Designing an antibody Fv against a DUF6471 domain-containing protein

The target is a DUF6471 domain-containing protein from Sphingomonadaceae: MADTEWEAKVKGLLKAELKRRNVSYAQLVEKLAAVGVVDSEPNIRNKLSRGKFTAVFLIQCLEAIGASSLRLSDG

The starting Fv, with its heavy (H:) and light (L:) chains each numbered sequentially, is: VH: QITLKESGPTLVKPTQTLTLTCTFSGFSLSSTRSNVSWIRQPPGKALEWLASIFGPEKQLNNPSLKSRLTVTKDTSKNQVVLTMTNMDPVDTATYYCARLGVRRFGGPAMDVWGQGTLVTVSS VL: DIQMTQSPSSLSTSVGDRVTITCRASQGIFNFLAWYQQKPGKAPKLLIYAVSRLGSGVASRFSGSGSGTDFTFTISSLQPEDVATYFCQQFWLFPWTFGQGTKLEIK

A model of the two together, with the target as the first chain:
Amino acid sequence: MADTEWEAKVKGLLKAELKRRNVSYAQLVEKLAAVGVVDSEPNIRNKLSRGKFTAVFLIQCLEAIGASSLRLSDG
Amino acid sequence: QITLKESGPTLVKPTQTLTLTCTFSGFSLSSTRSNVSWIRQPPGKALEWLASIFGPEKQLNNPSLKSRLTVTKDTSKNQVVLTMTNMDPVDTATYYCARLGVRRFGGPAMDVWGQGTLVTVSS
Amino acid sequence: DIQMTQSPSSLSTSVGDRVTITCRASQGIFNFLAWYQQKPGKAPKLLIYAVSRLGSGVASRFSGSGSGTDFTFTISSLQPEDVATYFCQQFWLFPWTFGQGTKLEIK
């Protein structure tokens, strides 16, 4: 699988979790701040558009929205 | 033992600016996980979240109070300062500072509170 | 804004009784819910976070449960020192909001 396919998969997984919880990018900025992670809406939008974010950022997002698991089959 | 203490004026006139200081003991505000909230409680009424400062300088304010609130952190003095402009008698309340504990998958919780300071806004 | 509504607004009961207080959110908040105790003239104290997890040093007679929009706080056996107002707080969306409180008294 090419790198772009992996990037599409990982951004799809994170986007699906955000959508499932009805969390906007603006709200994600606030939720990340509440767990000690500073980011901006433009940066988050860029990361989720490209799928080029760290595993650390993924875990931070999941913690910020209260997701205790990640289903790889969701996208 | 972690403790917080609010200090500042107890009587403020309408239109004046309130400045309250929260002093931490037993915990360093230079920590990257040092999150602090300000909350108020009008006499006999529910608690209202005012503002929080997350990490070094990220501030979020209650939209109902918008530009009236500024929260700053002075790590050298281990203090957080709330400034609230254009005070009005309806702002009479007990003001608290509280530490936001970071908790996995349940979000933050206000795990340590100051004792509070009553601020009366009157002519 | 997410409104938090508690029931009952007050209750009076006897030492040793089981106490149940409910909190309803105007929309789903997942497990982003805490309970506080505020004794007369004192600052709030965290009792329960993440719906059901006890805060540090909190007695085991306090417990919480619930999900979605409906949450319950329980004191298994009321003690004299439990005279206080109890309130919930949601941490799901800003602005963070509190329930109006439940005043607990002993007969």
């Amino acid at each position: 699988m090419a790198d772009t396919e992996w990037e599409a998969k990982v951004k799809g997984l994170l986007k699906a979790e955000l959508k499932r919880r009805n969390v906007s990018y603006a709200q994600l900025v606030e939720k990340l701040a509440a767990v000690g992670v500073v980011d901006s809406e433009p940066n988050i939008r860029n990361k989720l558009s490209r799928g080029k974010f760290t595993a650390v950022f993924l875990i931070q997002c999941l913690e910020a929205i209260g997701a205790s698991s990640l289903r790889l089959s969701d996208g | 033992q972690i403790t917080l203490k609010e200090s500042g004026p107890t009587l403020v006139k309408p239109t004046q600016t309130l400045t309250l200081t929260c002093t931490f003991s037993g915990f360093s505000l230079s920590s990257t996980r040092s999150n602090v909230s300000w909350i108020r409680q009008p006499p006999g009424k529910a608690l209202e979240w005012l503002a929080s400062i997350f990490g070094p300088e990220k501030q979020l304010n209650n939209p109902s109070l918008k530009s009236r609130l500024t929260v700053t952190k002075d790590t050298s003095k281990n203090q957080v300062v709330l400034t609230m402009t254009n005070m009005d008698p309806v702002d009479t309340a007990t003001y608290y500072c509280a530490r936001l504990g970071v908790r996995r998958f349940g979000g933050p919780a206000m795990d340590v509170w100051g004792q509070g300071t009553l601020v009366t806004v009157s002519s | 804004d997410i409104q938090m509504t508690q029931s009952p607004s007050s209750l009076s009961t006897s030492v040793g009784d089981r106490v149940t207080i409910t909190c309803r959110a105007s929309q789903g908040i997942f497990n982003f819910l805490a309970w506080y105790q505020q004794k007369p003239g004192k600052a709030p104290k965290l009792l329960i976070y993440a719906v059901s997890r006890l805060g540090s040093g909190v007695a085991s007679r306090f417990s919480g449960s619930g999900s979605g929009t409906d949450f319950t706080f329980t004191i298994s056996s009321l003690q004299p020192e439990d005279v206080a107002t109890y309130f919930c707080q949601q941490f799901w969306l800003f602005p963070w909001t509190f329930g109006q409180g439940t005043k607990l008294e002993i007969k």

All structures and binding effects here come from computer modelling, and none has been measured.

What happens when H:G55V in CDR-H2 is combined with H:F105L and H:P108T in CDR-H3? The modelled interface improves, and this candidate becomes the parent, the design on which further substitutions are made. H:Phe105 lies across target Leu62, Glu63 and Gly66 to Ser68, whereas the smaller leucine settles against Glu63 and Ser68 and hydrogen-bonds to Glu63 through its backbone. H:Val55 only grazes target Gly36 and Val38, but neighbouring H:Pro56 now rests on Val38. H:Thr108 gives up the proline's contact with target Ala34. The gains may outweigh the losses, though no single substitution can take the credit.

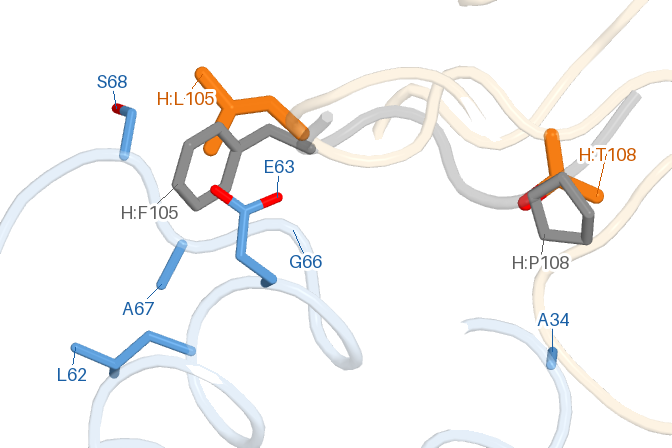
H:F105L and H:P108T, with old side chains in gray, new ones in orange, and target residues including Ala34, Glu63 and Ser68 in blue. The close-ups each come from a single predicted structure, whose polar contacts are dashed; a bond that most other predictions lack is treated as absent in the text.

Does H:N35L in CDR-H1 make a difference? It is predicted to be tolerated, with no clear gain, so the parent stays. The asparagine just brushes target Ala34, and the leucine is similarly loose against Ala33, Ala34 and Gly36. Extra hydrophobic surface probably counts for little without a close fit.

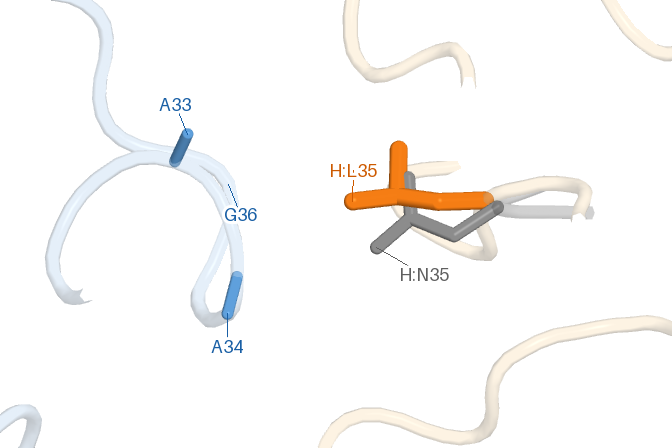
H:N35L beside target Ala33, Ala34 and Gly36.

What does adding a hydroxyl through L:F32Y do in CDR-L1? Predicted binding is about the same, and the parent is kept. The phenylalanine leans on target Ile65 and Gly66, while the tyrosine instead hydrogen-bonds to the Gly66 backbone. H:Arg104 gains contact with target Glu63, but H:Leu105 loses its bond to that residue and L:Trp96 leaves target Ala34. These exchanges seem to cancel out.

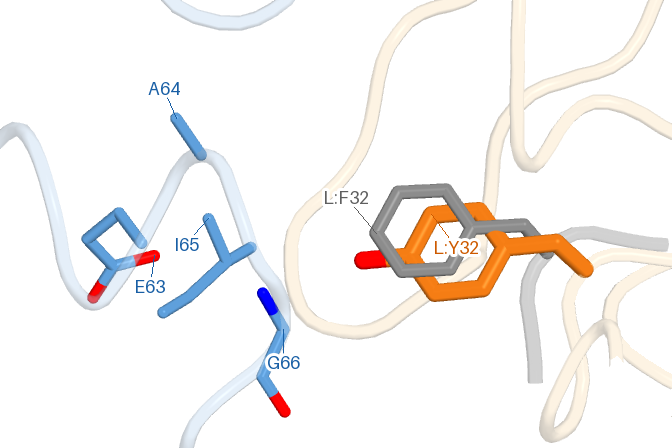
L:F32Y with the target stretch from Glu63 to Gly66.

How does a smaller aromatic ring, L:W92Y, fare in CDR-L3? It comes out behind in the prediction and is dropped. The tryptophan spans target Arg21, Val23, Lys31 and Ile65. Tyrosine keeps the bond from its backbone to Lys31 and adds one to the Arg21 backbone, but it fits closely against Lys31 alone. The broad indole surface appears to be worth more than the new bond, even with an added salt bridge between H:Arg104 and target Glu63.

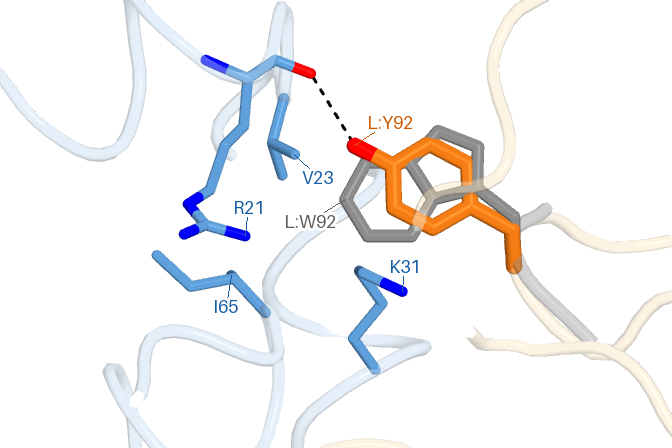
L:W92Y among target Arg21, Val23, Lys31 and Ile65.

What follows from H:G106V in CDR-H3, L:F30I in CDR-L1 and L:L93W in CDR-L3? Predicted binding is far weaker, and the parent stands. In the parent, H:Gly106 skims target Glu63 and Gly66, L:Phe30 lies against target Arg21, and L:Leu93 meets target Gln27. The candidate cannot be placed reliably on the target, so its contacts offer no explanation. Crowding by valine or tryptophan is only one possibility.

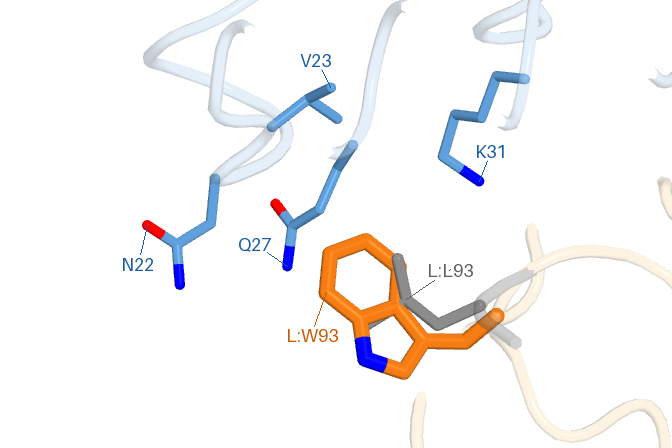
L:L93W with target Asn22, Val23, Gln27 and Lys31.

How do L:F30Y and L:W92Q act together? The pair is predicted to be severely damaging and is not kept. L:Tyr30 stays against target Arg21 and adds a hydrogen bond to the Arg20 backbone. L:Gln92 bonds to the target's Arg21 backbone and still bonds to Lys31, but all the tryptophan's packing is gone. Further hydrogen bonds, from L:Gln27 to target Asn22 and from the L:Phe91 backbone to target Lys31, do not rescue the candidate. Given the L:W92Y result, the missing indole is the likelier cause.

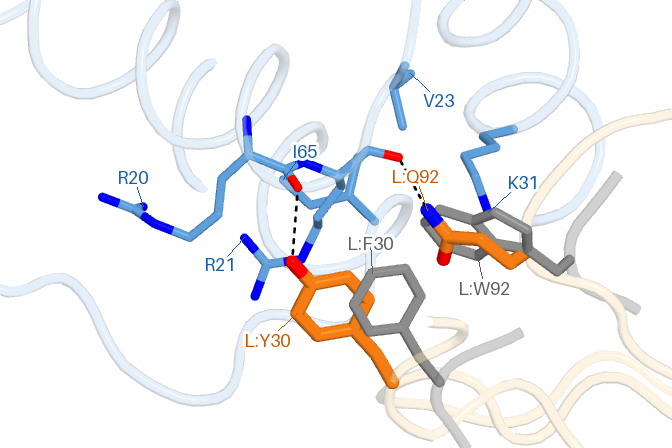
L:W92Q and L:F30Y with target Arg20, Arg21, Val23, Lys31 and Ile65.

What is the effect of H:F54L in CDR-H2 with L:L93P in CDR-L3? The modelled interface deteriorates, so neither is carried forward. H:Phe54 covers Ala33 and Ala34 on a target helix, where small side chains leave room for a flat ring, while leucine reaches only Ala33. The proline loses target Gln27, and L:Trp96 loses target Ala34. H:Asn35 gains bonds to the backbones of both alanines and H:Val55 meets Ala33, but these apparently do not repay the lost packing.

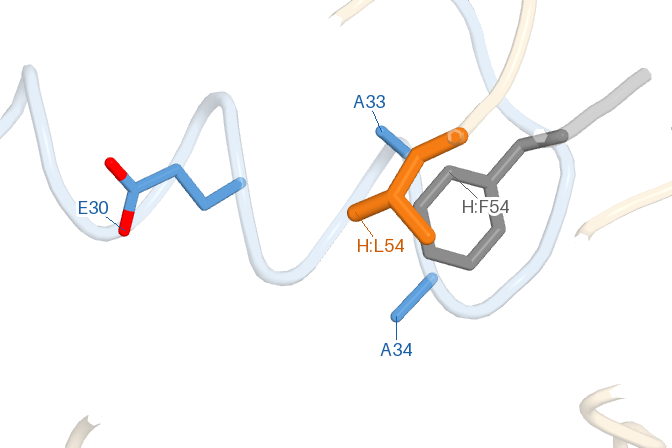
H:F54L next to target Glu30, Ala33 and Ala34.

Where do H:P56W in CDR-H2 and L:F32T in CDR-L1 lead? This candidate comes out far behind in the prediction and is set aside. It replaces the proline that rests on target Val38 and the ring that meets target Ile65 and Gly66. No dependable binding arrangement emerges, so it is unclear whether the added bulk, the lost ring or both are responsible.

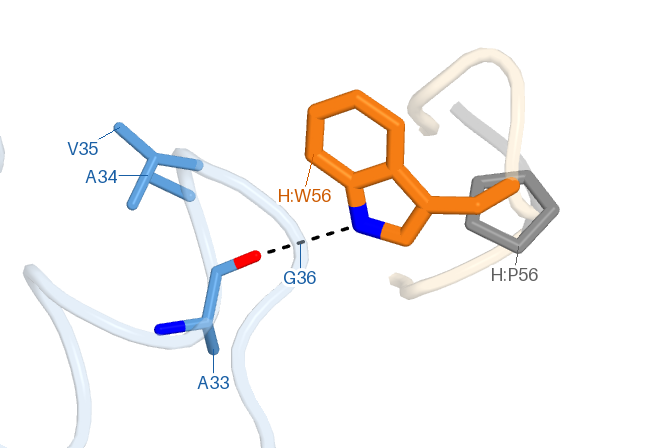
H:P56W with target Ala33 to Gly36, the old binder overlaid on the new pose.

What comes of H:V102I and H:R104N in CDR-H3 together with L:W92D? They are predicted to weaken binding greatly, leaving the parent in place. H:Ile102 keeps the valine's contact with target Val35, and H:Asn104 sits more closely against target Glu63 than the arginine does. L:Asp92 retains the backbone bond to target Lys31 and adds a salt bridge to it, but no longer covers Arg21, Val23 and Ile65. A charge pair seems a poor replacement for that nonpolar contact, although the other substitutions may contribute.

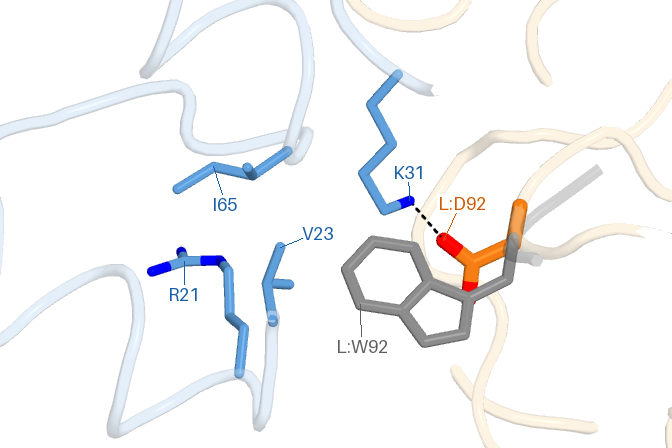
L:W92D with target Arg21, Val23, Lys31 and Ile65.

How does the design respond to H:L60I in CDR-H2 and H:L105D in CDR-H3? Predicted binding is much weaker, and both are discarded. Isoleucine touches target Glu30 as H:Leu60 does. The aspartate, however, loses the hold that H:Leu105 has on target Glu63 and Ser68, and L:Trp96 slips off target Ala34. Repulsion between the aspartate and Glu63 is a plausible reason, though this substitution is not tested alone.

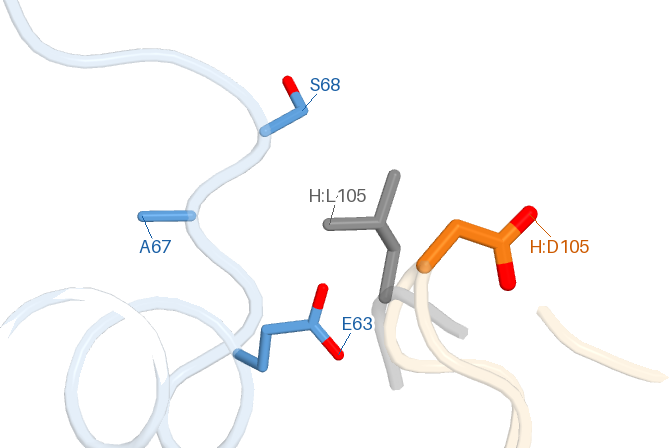
H:L105D with target Glu63, Ala67 and Ser68.

What if H:K58L in CDR-H2 is joined by L:F32Y and L:L93N? The combination is predicted to be damaging, and the parent remains. H:Leu58 nestles against target Ala33 and Val38, where the lysine only skirts Val29 and Ala33. L:Tyr32 again bonds to the target's Gly66 backbone, and L:Asn93 trades contact with target Gln27 for a hydrogen bond to Lys31. Meanwhile H:Pro56 loses target Val38, and H:Leu105 its bond to target Glu63. Since L:F32Y alone is neutral, the cost probably lies in the other substitutions or in the combination.

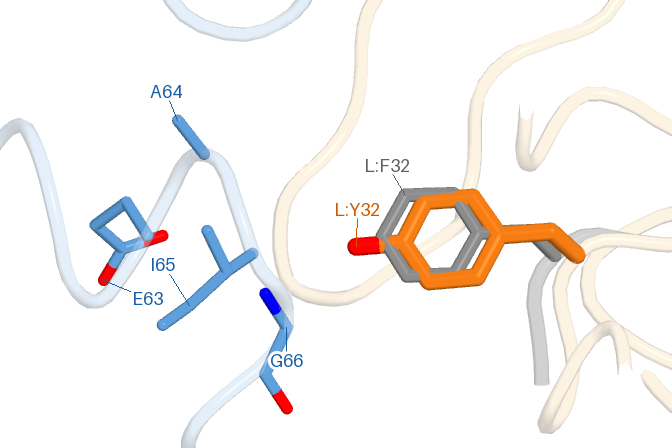
L:F32Y alongside target Glu63, Ala64, Ile65 and Gly66.

What does a long, charged side chain do in CDR-H3, as in H:G107K? It is predicted to strengthen binding, and the candidate becomes the parent. Neither the glycine nor the lysine makes lasting contact with the target, so direct contacts do not explain the gain. Elsewhere, H:Arg104 closes on target Glu63 and forms a salt bridge, while H:Leu105 loses its bond there, and L:Phe94 replaces L:Trp96 at target Ala34. The lysine may alter the loop's shape or add a longer-range attraction to Glu63.

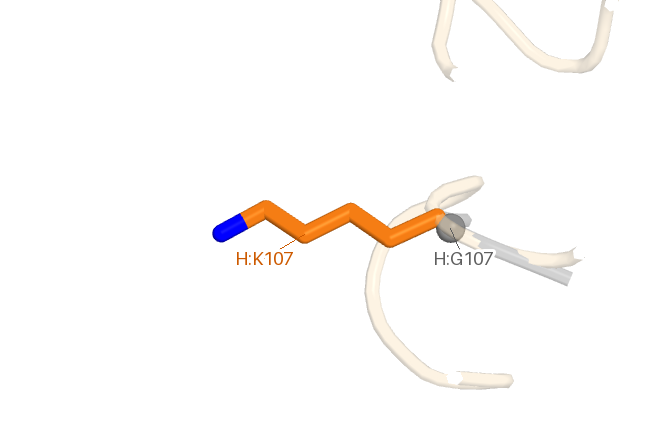
H:G107K, with no target residue near enough to be drawn.

How do L:F30Y in CDR-L1 and L:F91D in CDR-L3 fare as a pair? They come out ahead in the prediction, and both pass into the parent. Their own contacts hardly change: either ring at L:30 lies against target Arg21, and either residue at L:91 only grazes target Lys31. The backbones of H:Leu105 and H:Gly106 now hydrogen-bond to target Glu63 as H:Arg104 lets go of it, and L:Phe32 loses target Ile65. An aspartate near Lys31 may be electrostatically favorable, or the shift in CDR-H3 may matter, but neither substitution is isolated.

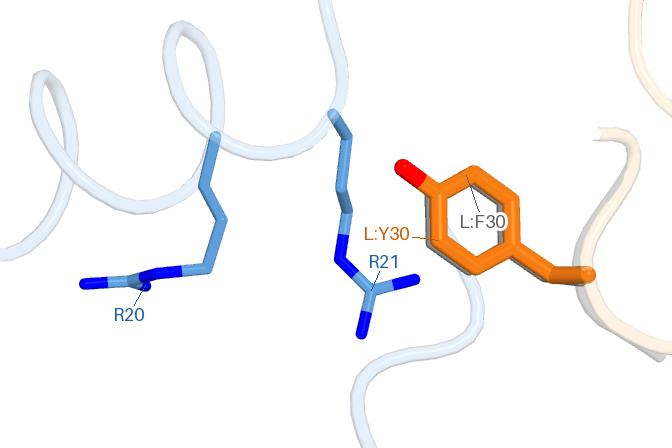
L:F30Y beside target Arg20 and Arg21.

What happens when H:L105F restores the starting residue? Predicted binding is weaker, so the leucine stays. Both residues bond to target Glu63 through their backbone and rest against Gly66 and Ser68, which leaves the difference unexplained by contacts. As a lone substitution, it does show that the prediction prefers leucine in this parent.

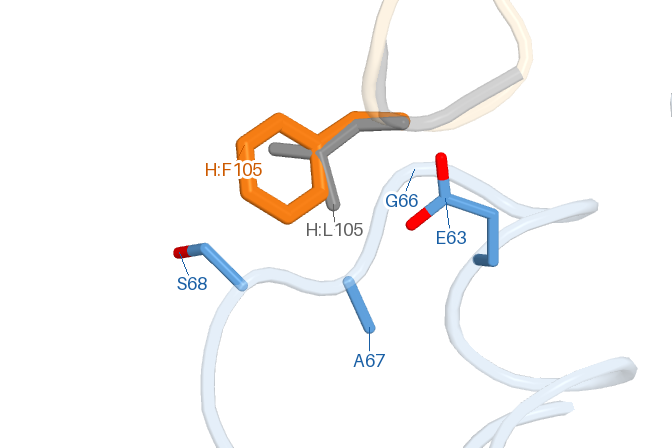
H:L105F with target Glu63, Gly66, Ala67 and Ser68.

What results from H:F54I, H:R104N and H:G106N? The modelled interface deteriorates sharply, and the parent is retained. Like leucine earlier, H:Ile54 reaches target Ala33 but not Ala34. H:Asn104 has no lasting contact, and H:Asn106 presses against target Glu63 without the glycine's backbone bond. H:Leu105 loses its bond to Glu63 and its contact with target Gly66, and H:Leu60 leaves target Glu30. New contacts of H:Thr108 with target Val35 and L:Phe32 with target Ile65 seem too little to offset losses in both heavy-chain loops.

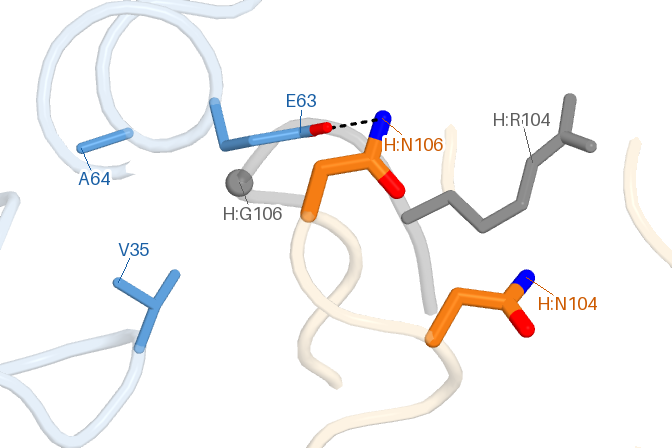
H:G106N and H:R104N with target Val35, Glu63 and Ala64.

How does H:L105H combine with L:D91Q and L:W92E? The set is predicted to be highly damaging and is not adopted. It removes the leucine beside target Gly66 and Ser68, the aspartate near target Lys31, and the tryptophan over target Arg21, Val23, Lys31 and Ile65. The modelled complex is too uncertain for new contacts to be read, though the outcome agrees with every other replacement of L:Trp92.

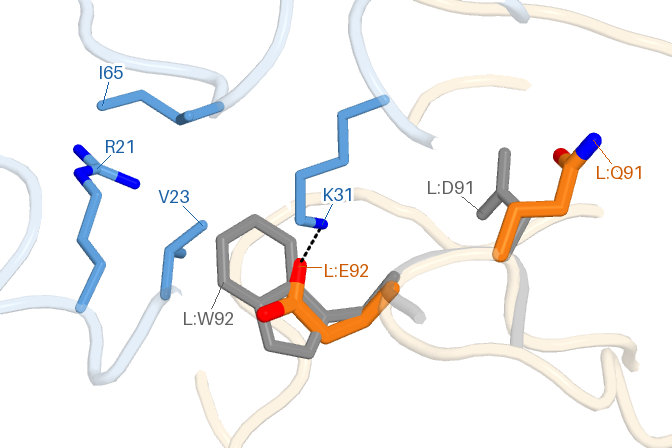
L:W92E and L:D91Q with target Arg21, Val23, Lys31 and Ile65.

The best design overall carries H:G55V, H:F105L, H:G107K, H:P108T, L:F30Y and L:F91D. Its interface is modelled with confidence, and its predicted binding is far stronger than that of the starting Fv.

Its sequence is: VH: QITLKESGPTLVKPTQTLTLTCTFSGFSLSSTRSNVSWIRQPPGKALEWLASIFVPEKQLNNPSLKSRLTVTKDTSKNQVVLTMTNMDPVDTATYYCARLGVRRLGKTAMDVWGQGTLVTVSS VL: DIQMTQSPSSLSTSVGDRVTITCRASQGIYNFLAWYQQKPGKAPKLLIYAVSRLGSGVASRFSGSGSGTDFTFTISSLQPEDVATYFCQQDWLFPWTFGQGTKLEIK

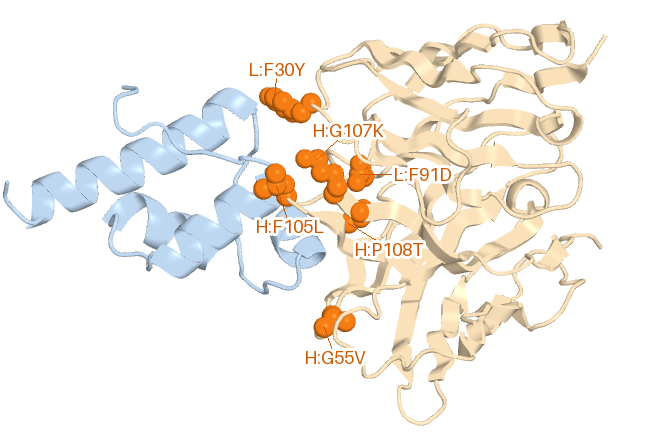
The whole final complex, with the target in pale blue, the binder in pale orange and side chains that differ from the start as orange spheres.

Against this target, the predictions most consistently favor tryptophan at L:92, covering target Val23, Ile65 and the long side chains of Arg21 and Lys31. Around it they favor aromatic rings at L:30 and L:32, against target Arg21 and Gly66, with phenylalanine or tyrosine acceptable at each. L:Leu93 meets target Gln27, while H:Phe54, H:Lys58, H:Leu60 and L:Phe94 cover the target's helical face at Glu30, Ala33 and Ala34, and H:Pro56 rests on target Val38. Support for these last positions is less direct, since they change only in combinations or not at all.

In CDR-H3, the predictions favor leucine at H:105 and probably glycine at H:106, with both backbones bonded to target Glu63. They also favor lysine at H:107 despite its lack of direct contact, and aspartate at L:91 when paired with L:Tyr30. They argue against giving up the L:Trp92 ring for a hydrogen bond or salt bridge and, more tentatively, against an acid at H:105, an aliphatic residue at H:54, and tryptophan at H:56 or L:93.